Biochemist: How does a binder grip a sheet where aromatic and aliphatic side chains lie among charged ones? It has to cover the greasy parts without burying a charge unpartnered. That is the problem on our target, a DUF1653 domain-containing protein from Alphaproteobacteria.

The target is: MGIEGRFLDRFHRLPNGYCLGRYQGRRWGVTKKAAKDERRFWLYAEELGGSDFVSLNLYRGSQGRFYLRPCEMAEAKVRRFVLGFHPEPHRIS

The starting nanobody, numbered sequentially rather than by an antibody scheme, is: QLQLVESGGGLVQAGGSMRLSCAASRNPSDYRYGWHRQAPGKQRELVAKIVFDHSDYADSVKGRFTISRDNTKNTVYLQMNSLKVEDTAVYYCAAFDLFEPKYYWGQGTQVTVSS

In silico complex, binder last:
């Protein structure tokens, strides 16, 4: 099972900019940005009405390999968030 | 270096209103701004936040507090209505740089709600 591939698929399907959705029964807001050369990505997510958050960078290295860099939190936390976050399609327009 | 300066705090009677201001040295659209508060003996809590044109609130203040921003004045506001004694706290403005993940904090302004 390619968890790395599933992570990358879900990460890159998130829109750049602001996105609402749900994670583990609670509403979350996610902000994602890509550098112009698409070699660096930022993601910041926060629980709506609460204080929990997720912050990470993702780097595209040589030969298409990606490197995940959590911002002062466990890698497992940020991976679980990206794999478990469900965008709400109501924000498409 | 981003600098944040809060103002507008003071003493107010329960049921009253108050507006806090946070003057920022710059106000990029992709910063997330938030108002946090810390009551004596309590942990600091996020009460309101705004990123782009989306705002969100802690349950304890929802419907009573409104965060807004005026990009022409580099200022973020917290309008507080229907104040309760439990809203008494030091209120801090915070900004989070989404591109260079880093928090910036103001010095805080005291809000005291008397019964």

Structural biologist: Every structure and binding effect here is computed, not measured. Initially, binder Asp30 forms a salt bridge with target Lys33, while binder Arg32 and Lys49 pair with target Glu46. The binder's CDR2 loop covers target Tyr18 and Leu20, and CDR3 covers Thr31, Lys33, Trp42 and Tyr44.

Biochemist: Sort the binder edits Arg32Tyr, Val51Leu, Asp56Tyr and Pro101Asn, taken together: stronger, weaker or unchanged?

Structural biologist: Predicted weaker, so the start remains the incumbent. Tyrosine cannot reproduce Arg32's salt bridge to target Glu46, but the variant has no reliable pose, leaving the cause open.

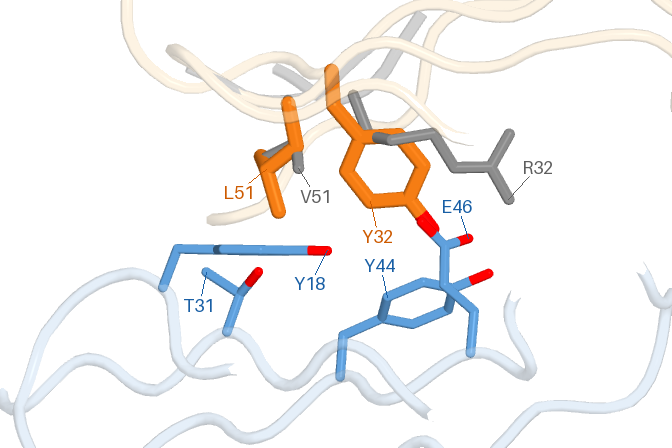
Val51Leu and Arg32Tyr overlaid on the earlier pose near target Tyr18 and Glu46, with old side chains gray, new ones orange and target residues blue. Only one of the repeated predictions is pictured each time, with dashes for its possible hydrogen bonds; the text goes by what most predictions agree on, which may be fewer bonds.

Biochemist: What's the likely effect of Phe52Tyr with Pro101Leu?

Structural biologist: Likely a large gain in binding, and this becomes the incumbent. In CDR2, Tyr52 keeps target Tyr18 and adds Gly17. In CDR3, proline only grazes target Ser55, whereas leucine rests against Ser55 and Tyr44; binder Phe99 also reaches that tyrosine. Fuller nonpolar coverage may explain it, though neither edit is isolated.

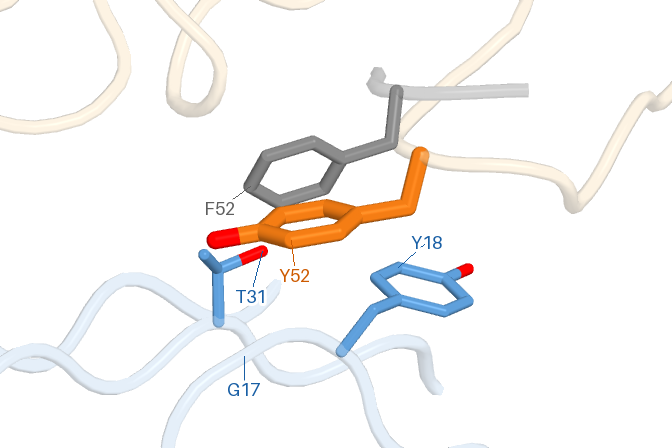
Phe52Tyr beside target Gly17, Tyr18 and Thr31.

Biochemist: Would Arg32Tyr, Val51Leu and Tyr52Val hurt how it sticks?

Structural biologist: Yes, they're predicted to hurt badly. Valine may be too short to replace the ring against target Gly17 and Tyr18, although no dependable complex emerges to show it.

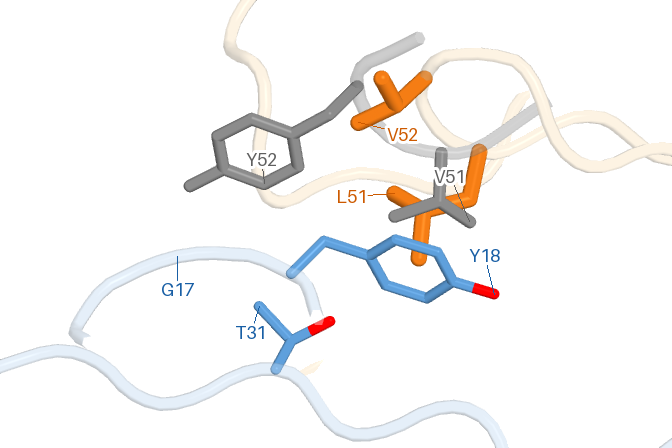
Tyr52Val and Val51Leu near target Gly17 and Tyr18.

Biochemist: What would you expect from Tyr52Ile with Leu101Asn?

Structural biologist: Expect much weaker binding, with placement uncertain. Isoleucine removes the ring beside target Tyr18, and asparagine's polar amide is plausibly a poor substitute for leucine against target Tyr44.

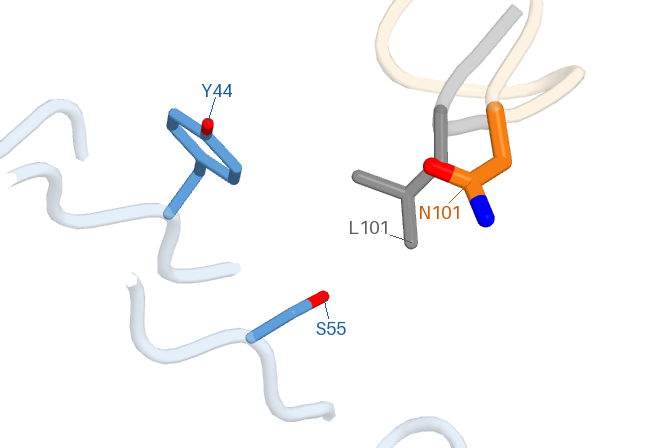
Leu101Asn overlaid on the earlier pose near target Tyr44 and Ser55.

Biochemist: Stronger, weaker or unchanged with Val51Thr and Tyr52Asp?

Structural biologist: Far weaker in the prediction, without a trustworthy pose. Both incumbent residues lie against target Tyr18, where burying a hydroxyl and a carboxylate would probably be costly.

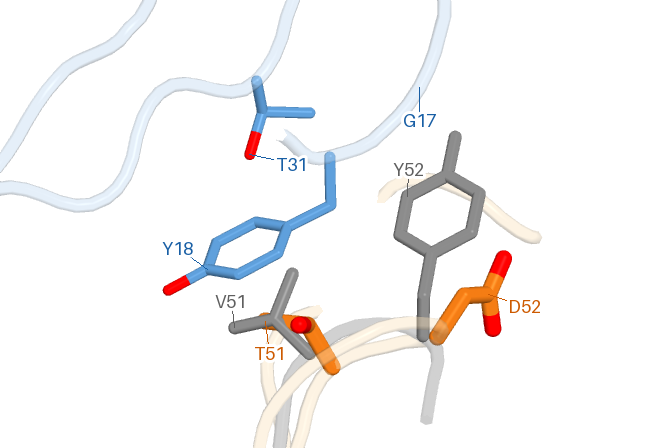
Tyr52Asp and Val51Thr overlaid on the earlier pose near target Tyr18.

Biochemist: What's the likely effect of Tyr52Phe with Leu98Trp?

Structural biologist: Likely a large loss, with the geometry unresolved. Position 52 gives up its hydroxyl, and tryptophan may crowd the spot where binder Leu98 meets target Thr31 and Tyr44.

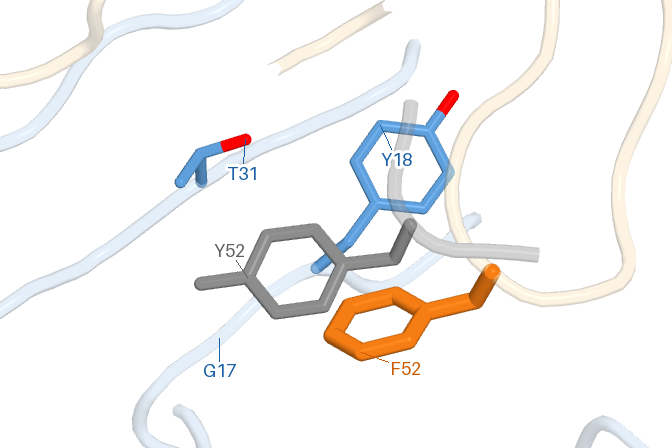
Tyr52Phe beside target Gly17 and Tyr18.

Biochemist: Would Tyr52Gln, Phe96Met, Leu98Ala and Leu101Tyr hurt?

Structural biologist: Yes, a severe loss is predicted. Three CDR3 side chains touching target Tyr44 change shape, and the ring beside target Tyr18 disappears. Without a credible pose, I can't apportion blame.

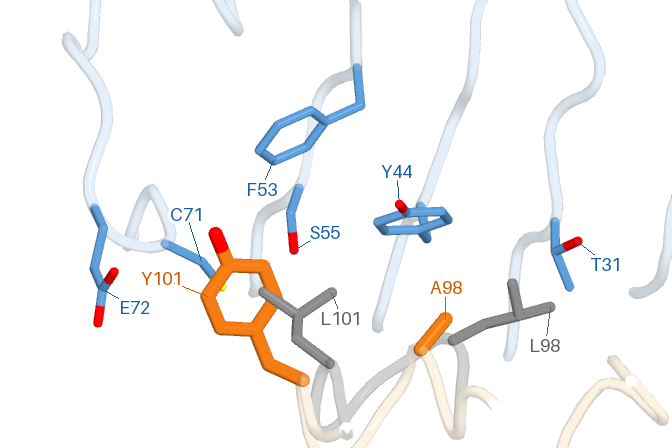
Leu101Tyr and Leu98Ala near target Thr31, Tyr44 and Ser55.

Biochemist: What would you expect from Arg32Met, Val51Met and Phe99Trp?

Structural biologist: Expect far weaker binding. Binder Phe99 nestles among target Thr31, Lys33, Trp42, Leu43 and Tyr44, where a larger ring might not fit. Met32 also offers target Glu46 no polar partner. The new arrangement is uncertain.

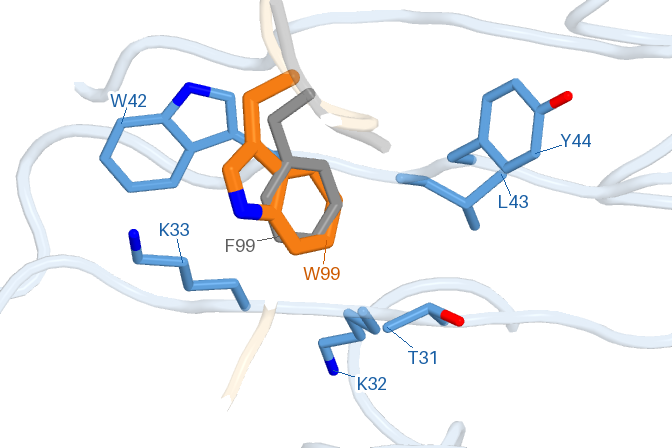
Phe99Trp among target Thr31, Lys33, Trp42 and Tyr44.

Biochemist: Sort Lys49Arg, Tyr52Met and Leu101Lys together: stronger, weaker or unchanged?

Structural biologist: Predicted much weaker, and it can't be placed reliably. Arginine retains the charge that pairs with target Glu46, but methionine removes a ring, and lysine brings charge to a nonpolar contact with target Tyr44.

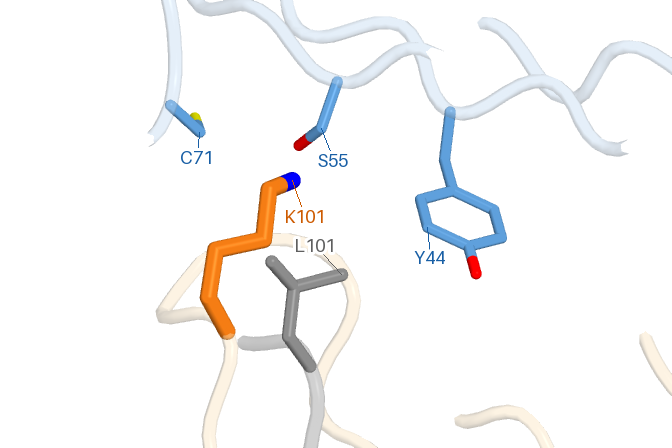
Leu101Lys near target Tyr44, Ser55 and Cys71.

Biochemist: What's the likely effect of Arg32His with Phe96Met?

Structural biologist: Likely a steep loss. Mostly neutral histidine replaces the arginine paired with target Glu46, and flexible methionine replaces a ring against target Tyr44. Either might fit poorly; no convincing pose settles it.

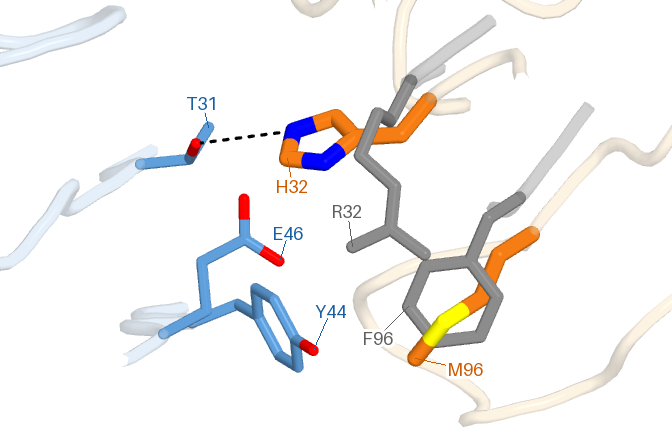
Arg32His and Phe96Met near target Tyr44 and Glu46.

Biochemist: Would Leu98Asp with Phe99Leu hurt?

Structural biologist: Yes, they're predicted to hurt greatly, leaving no clear binding mode. Aspartate probably resists burial against target Thr31 and Tyr44, while leucine offers target Trp42 less surface than phenylalanine.

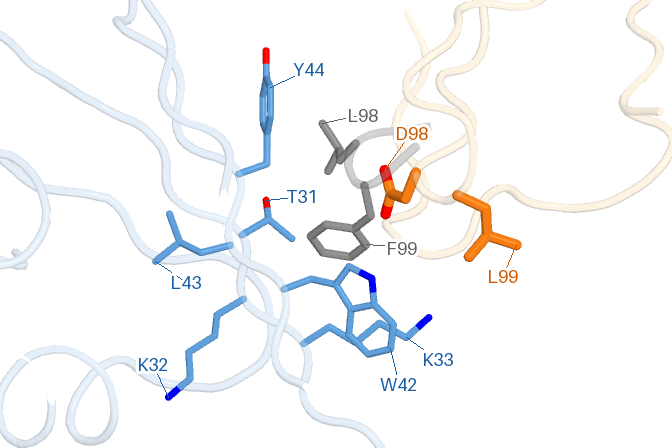
Phe99Leu and Leu98Asp overlaid on the earlier pose near target Trp42 and Tyr44.

Biochemist: What would you expect from Arg32Pro, Tyr52Phe, His54Tyr and Phe96Ile?

Structural biologist: Expect much weaker binding. Proline could distort the backbone, and tyrosine needs more room than binder His54 against target Tyr18 and Leu20. These are guesses, since the pose is unreliable.

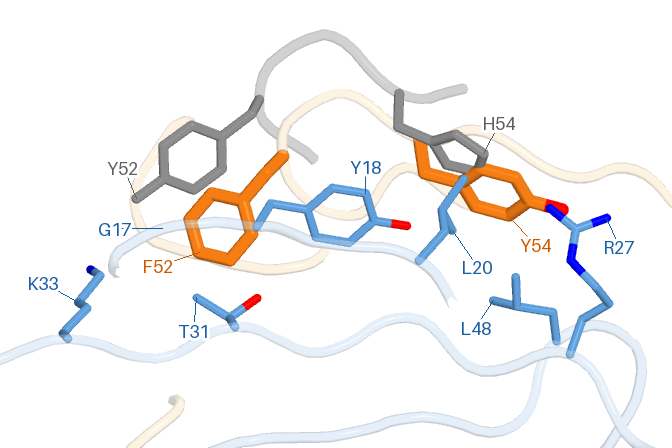
His54Tyr and Tyr52Phe near target Tyr18 and Leu20.

Biochemist: Stronger, weaker or unchanged with Val51Leu, Leu98Ile and Tyr103Leu?

Structural biologist: Predicted stronger, so all three join the incumbent. Leu51 retains target Tyr18, Ile98 retains target Thr31 and Tyr44, and position 103 makes no lasting contact either way. Binder Lys49 gains a hydrogen bond to target Glu47's backbone, and binder Tyr52 trades target Gly17 for Thr31. However, binder His54 and Phe99 lose target Leu20 and Tyr44, respectively. A subtle reseating may be responsible.

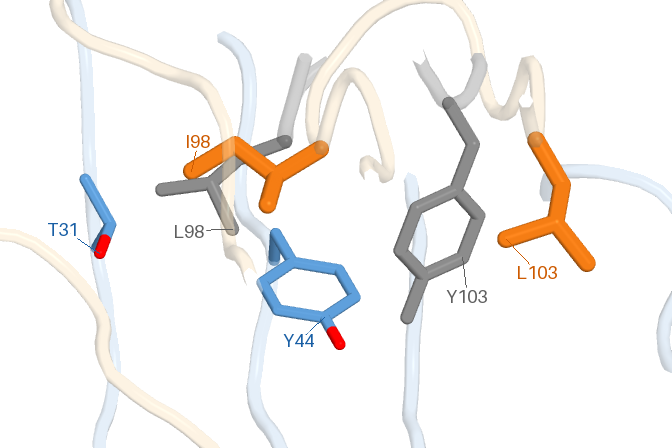
Leu98Ile and Tyr103Leu, shown with target Thr31 and Tyr44.

Biochemist: What's the likely effect of Ser29Asp, Arg32Asn and Asp56Ser?

Structural biologist: Likely a loss, so the incumbent stays. In CDR1, Asn32 exchanges the salt bridge for hydrogen bonds to target Tyr44 and Glu46, while position 29 still lacks a steady contact. Ser56 keeps target Leu48 but loses aspartate's hydrogen bond to target Gly49's backbone. Binder Leu51 shifts from target Tyr18 to Tyr44, and binder Leu101 reaches target Cys71. These mixed changes identify no single cause.

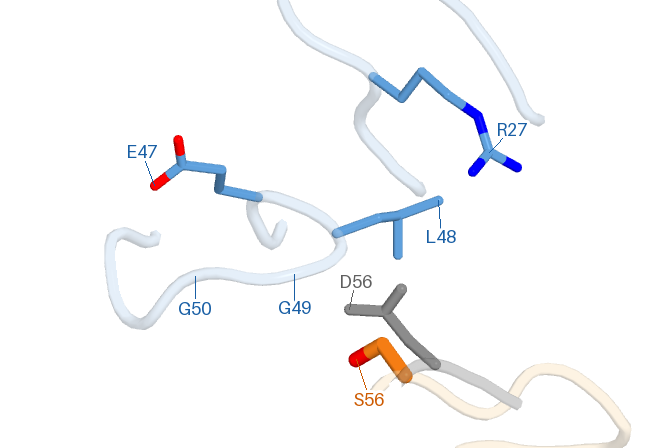
Asp56Ser beside target Leu48 and Gly49.

Biochemist: Would Tyr52Arg, Phe96Leu, Phe99Arg and Leu101Phe hurt?

Structural biologist: Yes, predicted binding falls sharply, with no settled pose. Arginines replace the rings against target Tyr18 and Trp42, and one might also repel target Lys33.

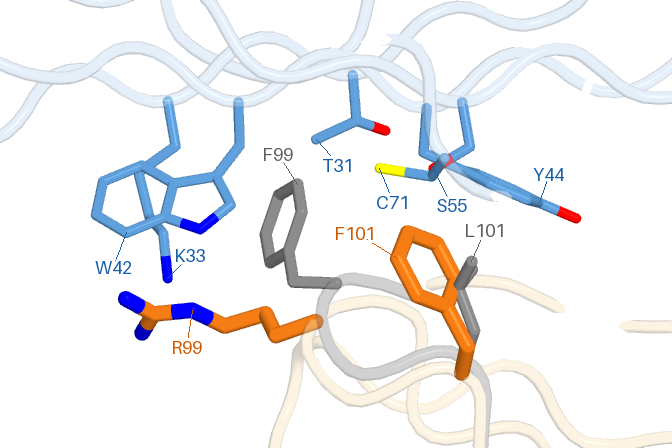
Leu101Phe and Phe99Arg overlaid on the earlier pose near target Lys33, Trp42 and Ser55.

Biochemist: What would you expect from Tyr31Asp with Arg32Asn?

Structural biologist: Expect far weaker binding, with doubtful placement. The salt bridge to target Glu46 goes. Binder Tyr31 has no consistent target contact, so any effect there may come through loop shape or added negative charge.

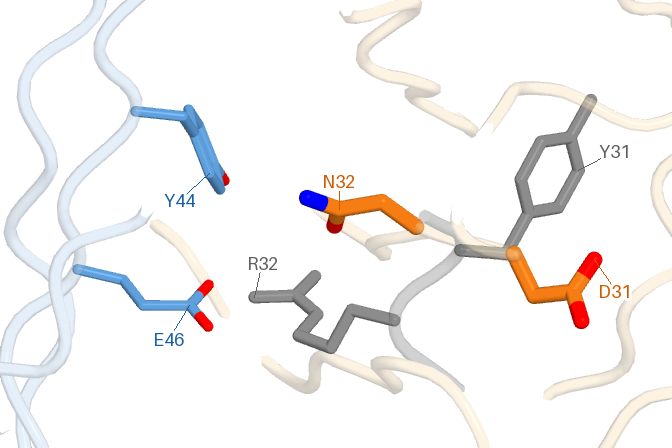
Arg32Asn and Tyr31Asp, shown with target Tyr44 and Glu46.

Biochemist: Sort His54Ser, Ile98Trp and Leu101Ser together: stronger, weaker or unchanged?

Structural biologist: Predicted much weaker. The serines offer less surface to target Tyr18 and Ser55, and tryptophan may again crowd target Thr31 and Tyr44, though the complex is too uncertain to confirm that.

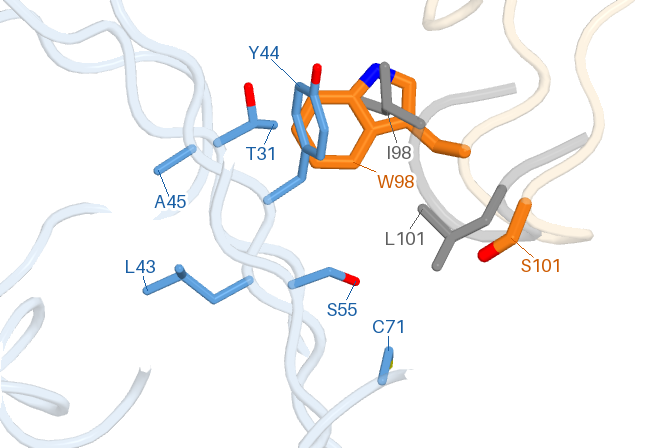
Ile98Trp and Leu101Ser overlaid on the earlier pose near target Thr31, Tyr44 and Ser55.

Biochemist: What's the likely effect of Arg32Asn, Tyr33Val, Asp56Ser and Phe96Leu?

Structural biologist: Likely a large gain, and all four are kept. Asn32 replaces the salt bridge with hydrogen bonds to target Tyr44 and Glu46. Ser56 holds target Leu48 and this time preserves the Gly49 backbone bond. Leu96 maintains contact with target Tyr44, which binder Leu51 now also reaches. Binder His54 regains target Leu20, while binder Lys49 loses packing against Glu46 but keeps their salt bridge.

Arg32Asn and Asp56Ser also appear in a losing variant, so context seems to matter. Smaller side chains at 33 and 96 may let the binder settle better, although position 33 has no steady target contact before or after. The absence of Ser29Asp could matter too.

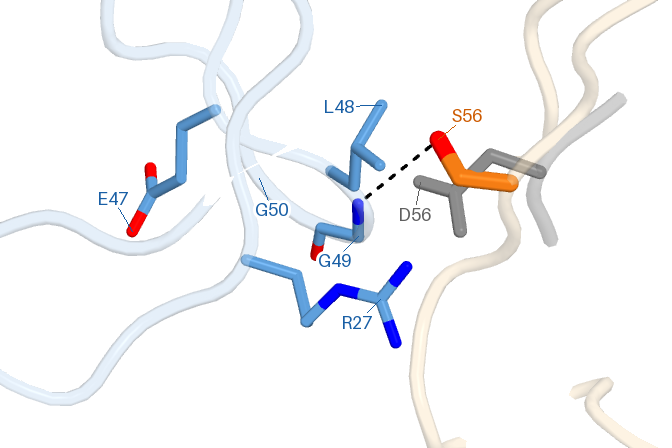
Asp56Ser near target Glu47, Leu48, Gly49 and Gly50.

Biochemist: Which design is best overall?

Structural biologist: That variant, predicted to bind far better than the start, with a confidently modelled interface: QLQLVESGGGLVQAGGSMRLSCAASRNPSDYNVGWHRQAPGKQRELVAKILYDHSSYADSVKGRFTISRDNTKNTVYLQMNSLKVEDTAVYYCAALDIFELKLYWGQGTQVTVSS

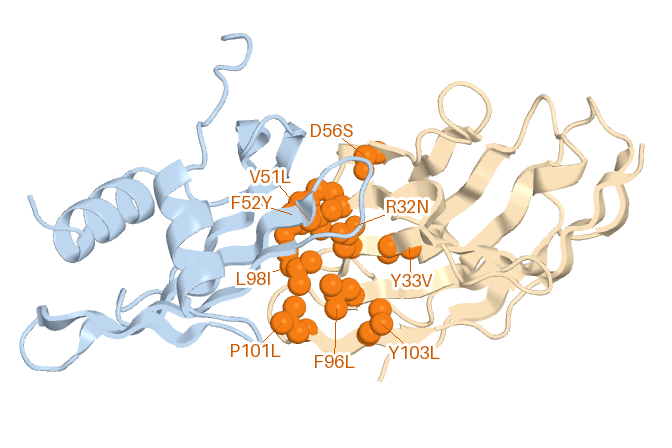
The whole final complex, with the target pale blue, the binder pale orange and side chains changed from the start as orange spheres.

Biochemist: So what does this target want?

Structural biologist: The predictions favor close packing around target Tyr18 and Tyr44. On the binder, that means Tyr52 and His54 against the first, medium aliphatic residues Leu96, Ile98 and Leu101 around the second, and Leu51 spanning both. Binder Phe99 supplies a ring against target Thr31, Lys33 and Trp42.

For the polar part, they favor positive Lys49 and the Asn32 amide facing target Glu46, with small Ser56 bonding to the target's loop backbone. A salt bridge from position 32 appears dispensable in suitable company.

They disfavor variants that replace binder Tyr52 or Phe99, put tryptophan or aspartate at 98, or put polar, charged or aromatic residues at 101. Because the edits always come in groups, these preferences are inferred from combinations.